# Side-chain changes in a minibinder against a bacteriocin immunity protein

The binder covers a mostly helical face of a bacteriocin immunity protein, where a patch of leucines and phenylalanines is bordered by charged and polar residues. It is a 79-residue minibinder that lays two helices across this surface.

Target sequence: MNKKLKLRAKQSLQNEAEITDKIVEIALKEAKDLTKNLPLPEALILDIAMFRLKLLLKIEPTELDLILFRDALKMADKFNENGEIVSNSLYGMRKSEFL

Starting binder: MTLKEFLEEILEQVDKWLEKARKLEKKIEEAEKNGEPADPKDKYNFEKAKGLYIAYDQAADAVAILVESYERREKKENN

The two are predicted to dock like this:
């Protein structure tokens, strides 16, 4: 995940700021902390981390960056409400199998 | 950084872009009240600042909702 974030950051931000391993690691750690290490798709975590990275680098986010960040957090909220009962979903499937 | 500290950081951006939009709106209105056409650059920058204000405000809402969701989970776990 660190390598993917660093590559994405270099591709989009290389002319605006120096992209170090340290700042990439900080951004990714903060993205994971913000989502309480929920089992989110990697793409959502990377979108949150990119937004955080821009803030750490003092680069103004675009409207698209903010939309992607907002949508990633909305998905995290859904996972927090539904994903906390993943075993219940599997349990429900097992019940229907017996019917 | 905590999720609440992150929310505060985003709310600072909300306030920043709202104030920028309000200043541009006032400048445009004063020109038009004086019978002059508003500067097209001011109109463009107003729509841009308004767009960023809305986007930051919606992002702040998403953060706040997630904070509340986590607080509900923690409260449930303590009971």
């Amino acid at each position: 995940m660190n390598k993917k974030l660093k590559l994405r950051a270099k591709q989009s931000l290389q002319n605006e700021a120096e992209i170090t391993d340290k700042i990439v690691e900080i951004a990714l750690k903060e993205a994971k902390d913000l989502t309480k290490n929920l089992p989110l798709p990697e793409a959502l975590i990377l979108d949150i981390a990119m937004f955080r990275l821009k803030l750490l680098l003092k680069i103004e986010p675009t409207e698209l960056d903010l939309i992607l960040f907002r949508d990633a957090l909305k998905m995290a909220d859904k996972f927090n409400e539904n994903g906390e009962i993943v075993s219940n979903s599997l349990y429900g499937m097992r019940k229907s199998e017996f019917l | 950084m905590t999720l609440k500290e992150f929310l505060e950081e985003i709310l600072e951006q909300v306030d920043k872009w709202l104030e920028k939009a309000r200043k541009l709106e006032k400048k445009i209105e004063e020109a038009e009240k004086n019978g002059e056409p508003a500067d097209p650059k001011d109109k463009y920058n107003f729509e841009k600042a308004k767009g960023l204000y809305i986007a930051y405000d919606q992002a702040a809402d998403a953060v706040a909702i997630l904070v509340e969701s986590y607080e509900r989970r923690e409260k449930k776990e303590n009971n």

All structures and outcomes here are computed predictions, and no binding has been measured. Each step makes a variant of the current lead, the best design so far, and is compared with it.

## 1. F6L+Y70L

Binder F6 sits among target L34, F51, R52, L55 and F69. Binder Y70 hydrogen-bonds to the backbone of target L34 and T35 and rests against T35, K36 and N80.

Predicted binding is much stronger, and the variant becomes the current lead. L6 keeps target L34, R52 and F69, while L70 keeps K36 and N80. Both leucines touch less than the rings they replace, so the contacts do not explain the gain.

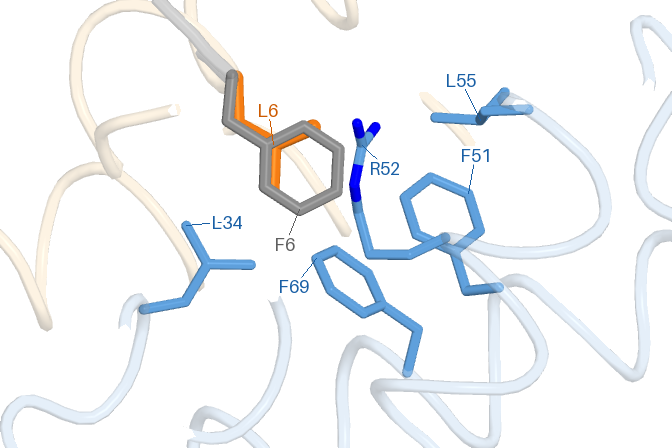
F6L beside target L34, F51 and F69, with the old side chain gray, the new one orange and target residues blue. These views use one predicted model apiece and draw its polar contacts as dashes; the description keeps to bonds found in a majority of the models.

## 2. L52E+R72P+R73K

In binder helix 2, L52 touches target E63, R72 forms a salt bridge with E81, and R73 hydrogen-bonds to N80. The variant is predicted to bind much worse and cannot be placed reliably. Proline may break the helix, and glutamate may repel target E63.

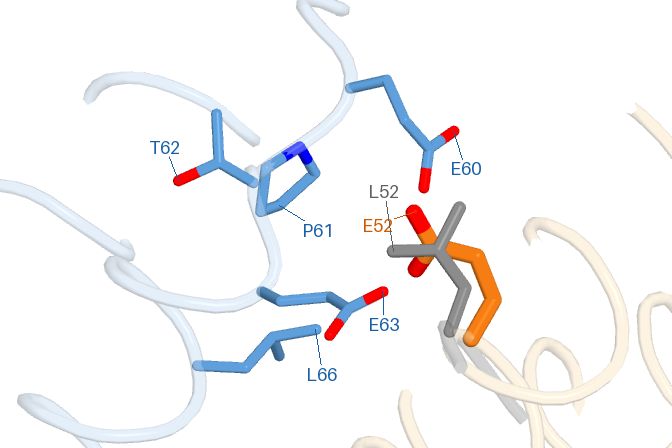
L52E near target E60 and E63, with the variant laid onto the lead's pose.

## 3. A59D+A62G

Binder A59 lies against target F69, and A62 against R70. Predicted binding is far weaker. D59 meets target L66, F69 and R70, G62 only grazes L73, and binder I10 loses F51 and F69. Burying a charge is probably costly, and glycine may loosen the helix.

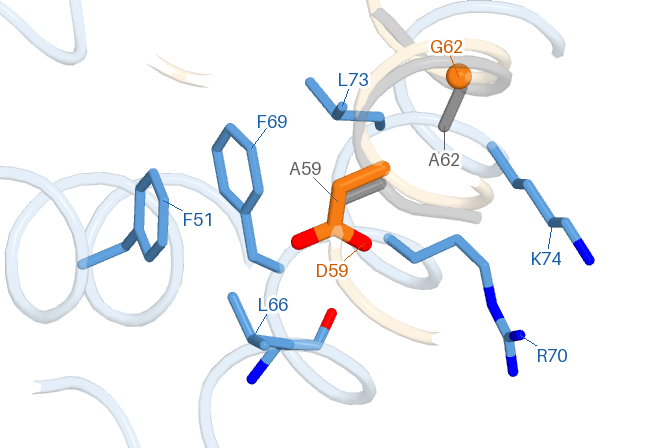
A59D+A62G with target L66, F69, R70 and L73.

## 4. L3F+V63I+I65L

Binder L3 touches target L34, V63 touches F69 and L73, and I65 skims D77. This combination is predicted to bind worse. F3 adds target L73 and L65 still skims D77, but binder L6, I10 and I63 all lose F69, and L70 loses K36. Extra bulk may hold the helices off the hydrophobic patch.

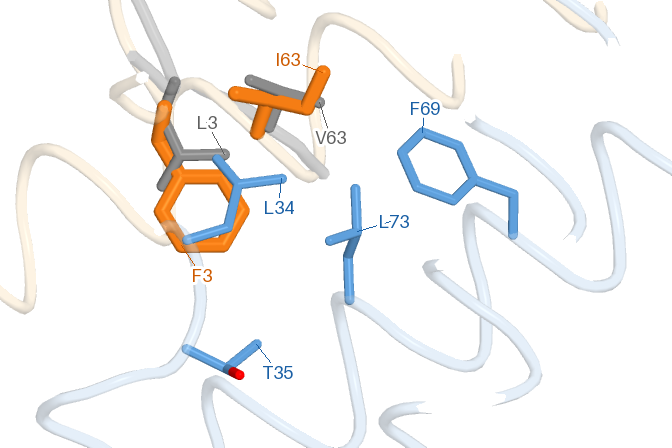
L3F+V63I with target L34, F69 and L73.

## 5. E9Q+A62T+S69P

Binder E9 brushes target R52 and L55, A62 rests on R70, and S69 hydrogen-bonds to D77 and N80. Predicted binding is much weaker, with no dependable model of the complex. Proline within helix 2 is a likely culprit, though its effect is not isolated.

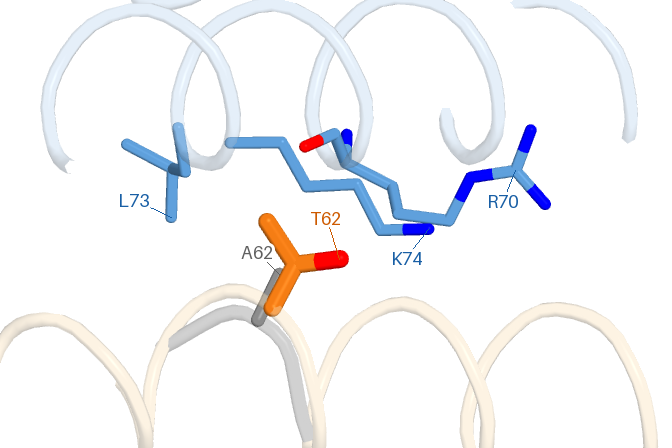
A62T near target R70 and L73, superposed on the lead's pose.

## 6. Q58F+R73K

Binder Q58 hydrogen-bonds to target R70, and binder R73 to N80. The pair is predicted to bind far worse. F58 merely lies against R70, and K73 hardly reaches target L38 and N80. The lost hydrogen bonds may account for the drop.

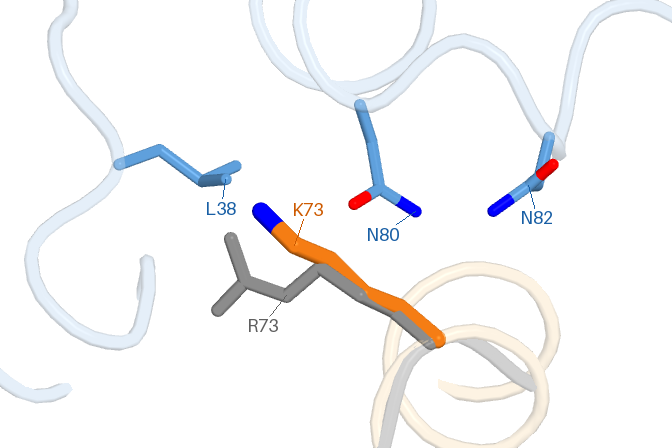
R73K near target L38 and N80, with the old binder laid onto the new pose.

## 7. L3M+E9R+L70V

Binder L3 contacts target L34, E9 grazes R52 and L55, and L70 contacts K36 and N80. The result is much weaker predicted binding. M3 adds target K36, R9 has no stable partner, and V70 loses N80. Binder L52 gains a backbone hydrogen bond to E63, but L6 and I10 both leave target F69, suggesting a poorer hydrophobic fit.

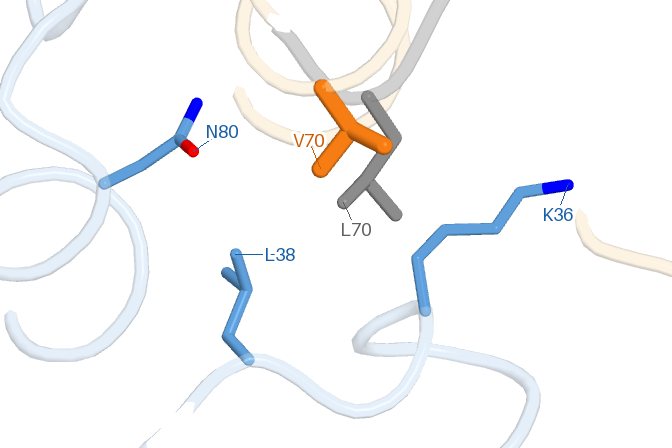
L70V near target K36 and N80, with the old binder superposed on the new pose.

## 8. S69R+L70F

Binder S69 hydrogen-bonds to target D77 and N80, and L70 leans on K36 and N80. Predicted binding is about the same, so the current lead stays. R69 forms salt bridges with target D77 and E81, and F70 adds T35 and L38. These gains may simply offset the loss of serine's hydrogen bonds.

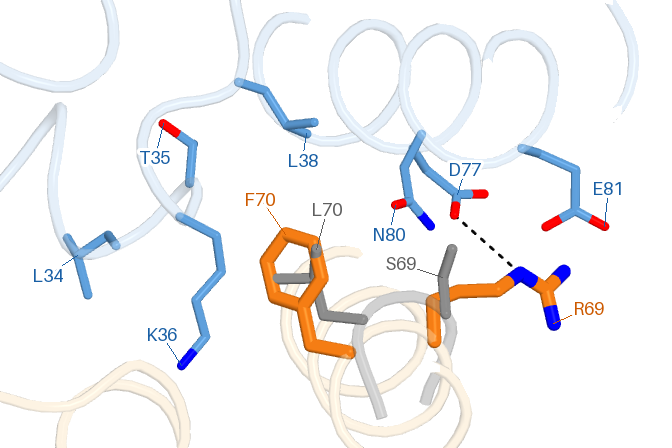
S69R+L70F with target T35, K36, D77, N80 and E81.

## 9. Q58E

Binder Q58 makes a hydrogen bond with target R70. The variant is predicted to bind about equally well and is not carried forward. E58 forms a salt bridge with the same arginine, which appears to accept either polar partner.

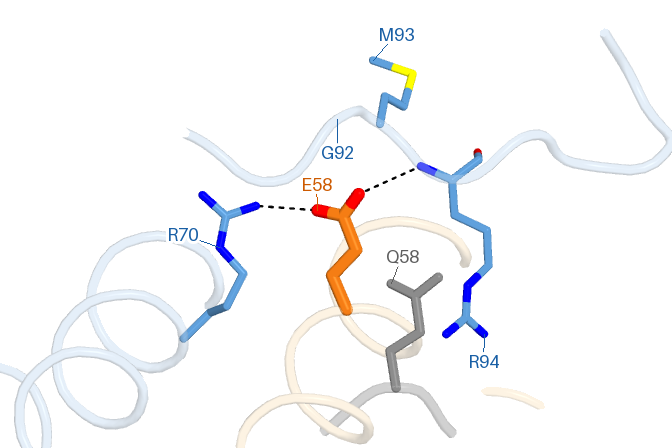
Q58E beside target R70.

## 10. E9R

In binder helix 1, E9 makes only glancing contact with target R52 and L55. Predicted binding is weaker. R9 finds no lasting contact, and binder L70 loses N80. A positive charge near target R52 is probably unfavorable.

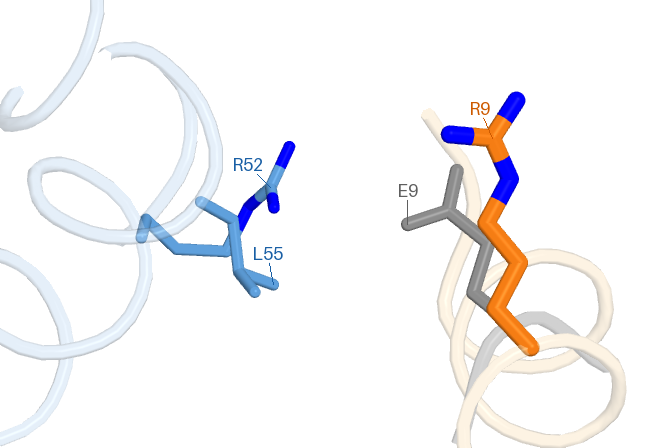
E9R with target R52 and L55.

## 11. L70Y

Binder L70 sits against target K36 and N80. With tyrosine, the design is predicted to bind better and becomes the current lead. Y70, the starting residue, keeps those contacts, adds T35 and hydrogen-bonds to the backbone of target L34 and T35. Its hydroxyl likely anchors this end of helix 2 as leucine cannot.

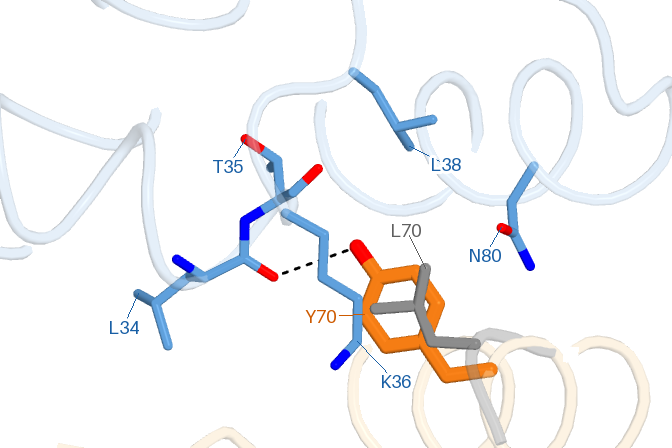
L70Y with target L34, T35, K36 and N80.

## 12. L6F+I28V+V63A

Binder L6 now touches target L34 and F69, V63 touches F69 and L73, and I28 has no regular target contact. Predicted binding is stronger, and all three changes enter the current lead.

F6 regains target F51, R52 and L55, A63 only skims L73, and V28 stays out of contact. Binder L66 gains L73, while I10 loses F51. The smaller residue at 63 may leave room for the phenylalanine, but no single change can be credited.

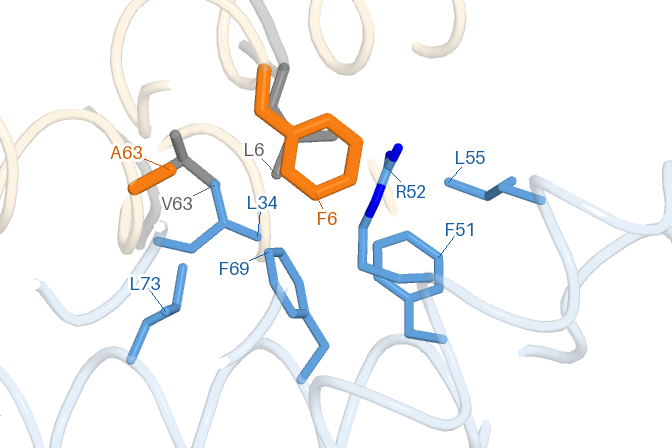
L6F+V63A with target L34, F51, L55, F69 and L73.

## 13. W17Y+G51S+L66V

Binder W17 lies on target E60, G51 just reaches E63, and L66 covers L73, A76 and D77. The variant is predicted to bind much worse. Y17 hydrogen-bonds to E60 and S51 contacts E63, but V66 loses A76, and binder S69 and Y70 loosen their hold on N80. Valine may be too short here, and it favors helices less than leucine does.

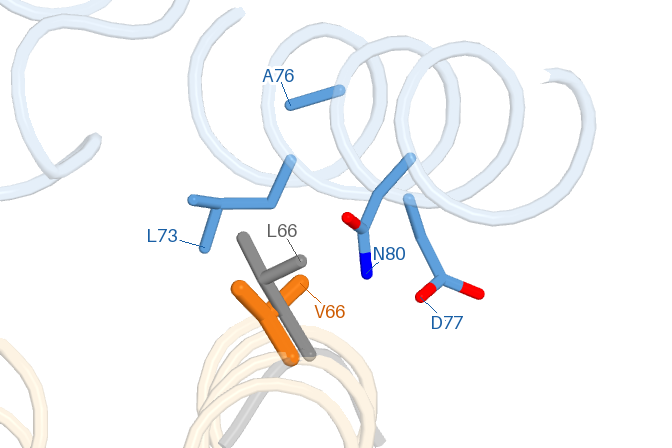
L66V with target L73, A76 and D77.

## 14. L3H+I10V+L66Y

Binder L3 meets target L34, I10 meets F69, and L66 spans L73, A76 and D77. Predicted binding is far weaker. H3 and Y66 both hydrogen-bond to the target's L34 backbone, and V10 adds F51. However, the binder shifts and its F6 trades F51 and L55 for L73, perhaps because the tyrosine is too large for the earlier fit.

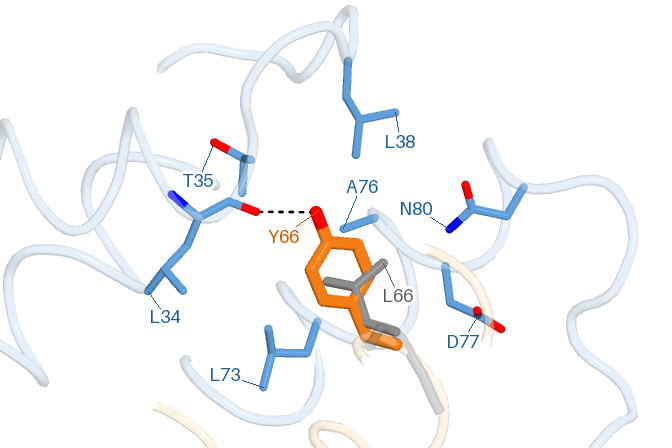
L66Y near target L34, L38 and L73, with the old binder laid onto the new pose.

## 15. L3W+Y56H+A62F

Binder L3 touches target L34, Y56 hydrogen-bonds to E60 and touches target L66, and A62 sits against R70. The design is predicted to bind far worse, and its placement is uncertain. Large rings at 3 and 62 may crowd the interface, and histidine may not reach tyrosine's partners.

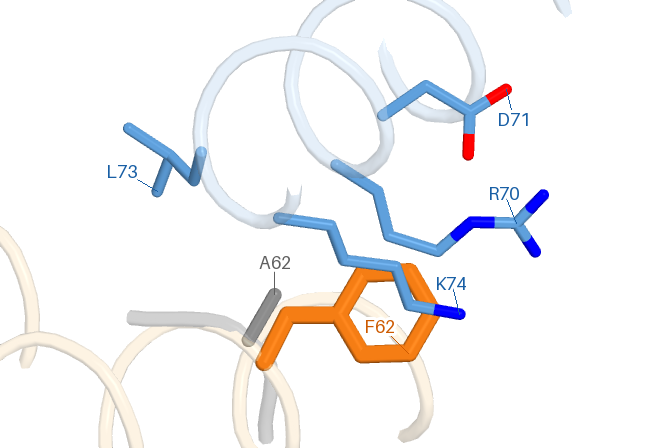
A62F near target R70, L73 and K74, overlaid on the lead's pose.

## 16. Q13H+Y70D

Binder Q13 brushes target E60, while Y70 bonds to the L34 backbone and contacts T35, K36 and N80. Predicted binding is much weaker. H13 picks up target L55, but D70 scarcely reaches K36, and neighboring binder residues lose contact with A76 and hydrogen bonds to N80. Aspartate seems too short to stand in for tyrosine.

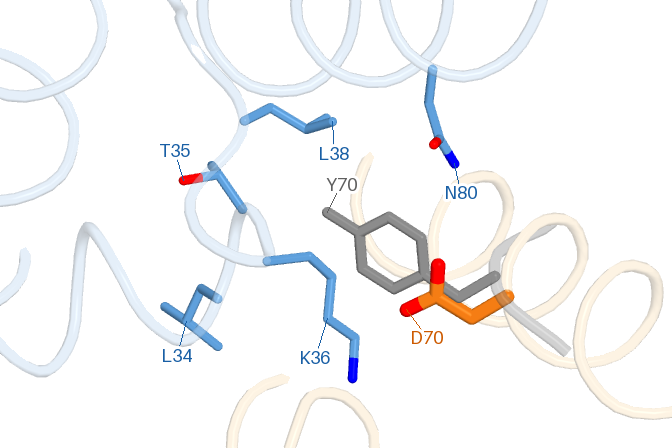
Y70D with target L34, T35, K36 and N80.

## 17. Y70R

Binder Y70 holds the target's L34 backbone and lies along T35, K36 and N80. With this single change, the design is predicted to bind much worse, and no reliable arrangement emerges. Arginine lacks the ring and hydroxyl, and may be repelled by target K36.

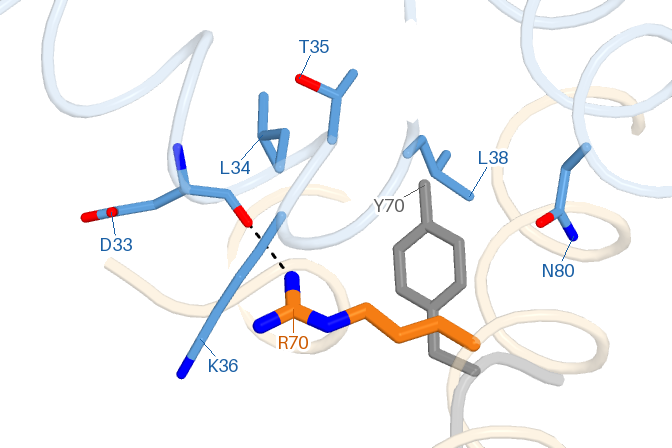
Y70R near target L34, T35 and K36, laid onto the lead's pose.

## The best design and what the target wants

The best design comes from step 12. It differs from the start only by I28V+V63A, yet is predicted to bind much better. Since position 28 makes no stable target contact, V63A is the likelier cause, although neither is tested alone.

Final binder: MTLKEFLEEILEQVDKWLEKARKLEKKVEEAEKNGEPADPKDKYNFEKAKGLYIAYDQAADAAAILVESYERREKKENN

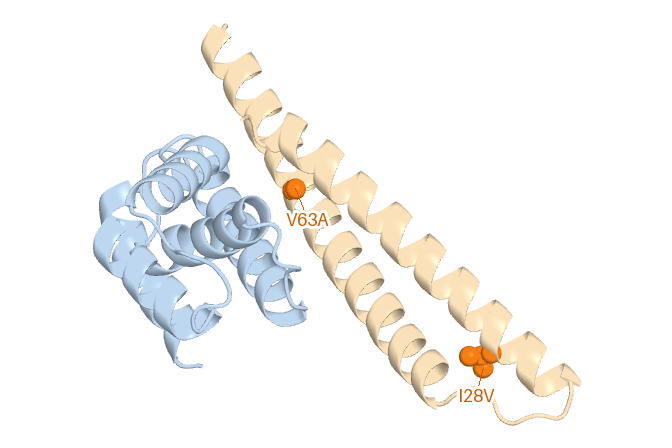
The final complex, with the target pale blue, the binder pale orange and side chains that differ from the start as orange spheres.

The predictions favor hydrophobic residues at binder 3, 6 and 10 over the patch around target L34 and F69, and leucine at binder 66 against L73 and A76. The best design has alanines at 59, 62 and 63, where space appears limited. At binder 70, tyrosine is favored for combining packing with hydrogen bonding to the target backbone, though leucine is tolerated.

Around the rim, the predictions favor polar partners: glutamine or glutamate at binder 58 for target R70, and binder S69, R72 and R73 for target D77, N80 and E81. Arginine at binder 9 or 70 weakens predicted binding on its own. Evidence from combined changes also argues against proline in helix 2, a charge at 59, bulky rings at 3 or 62, and valine or tyrosine at 66.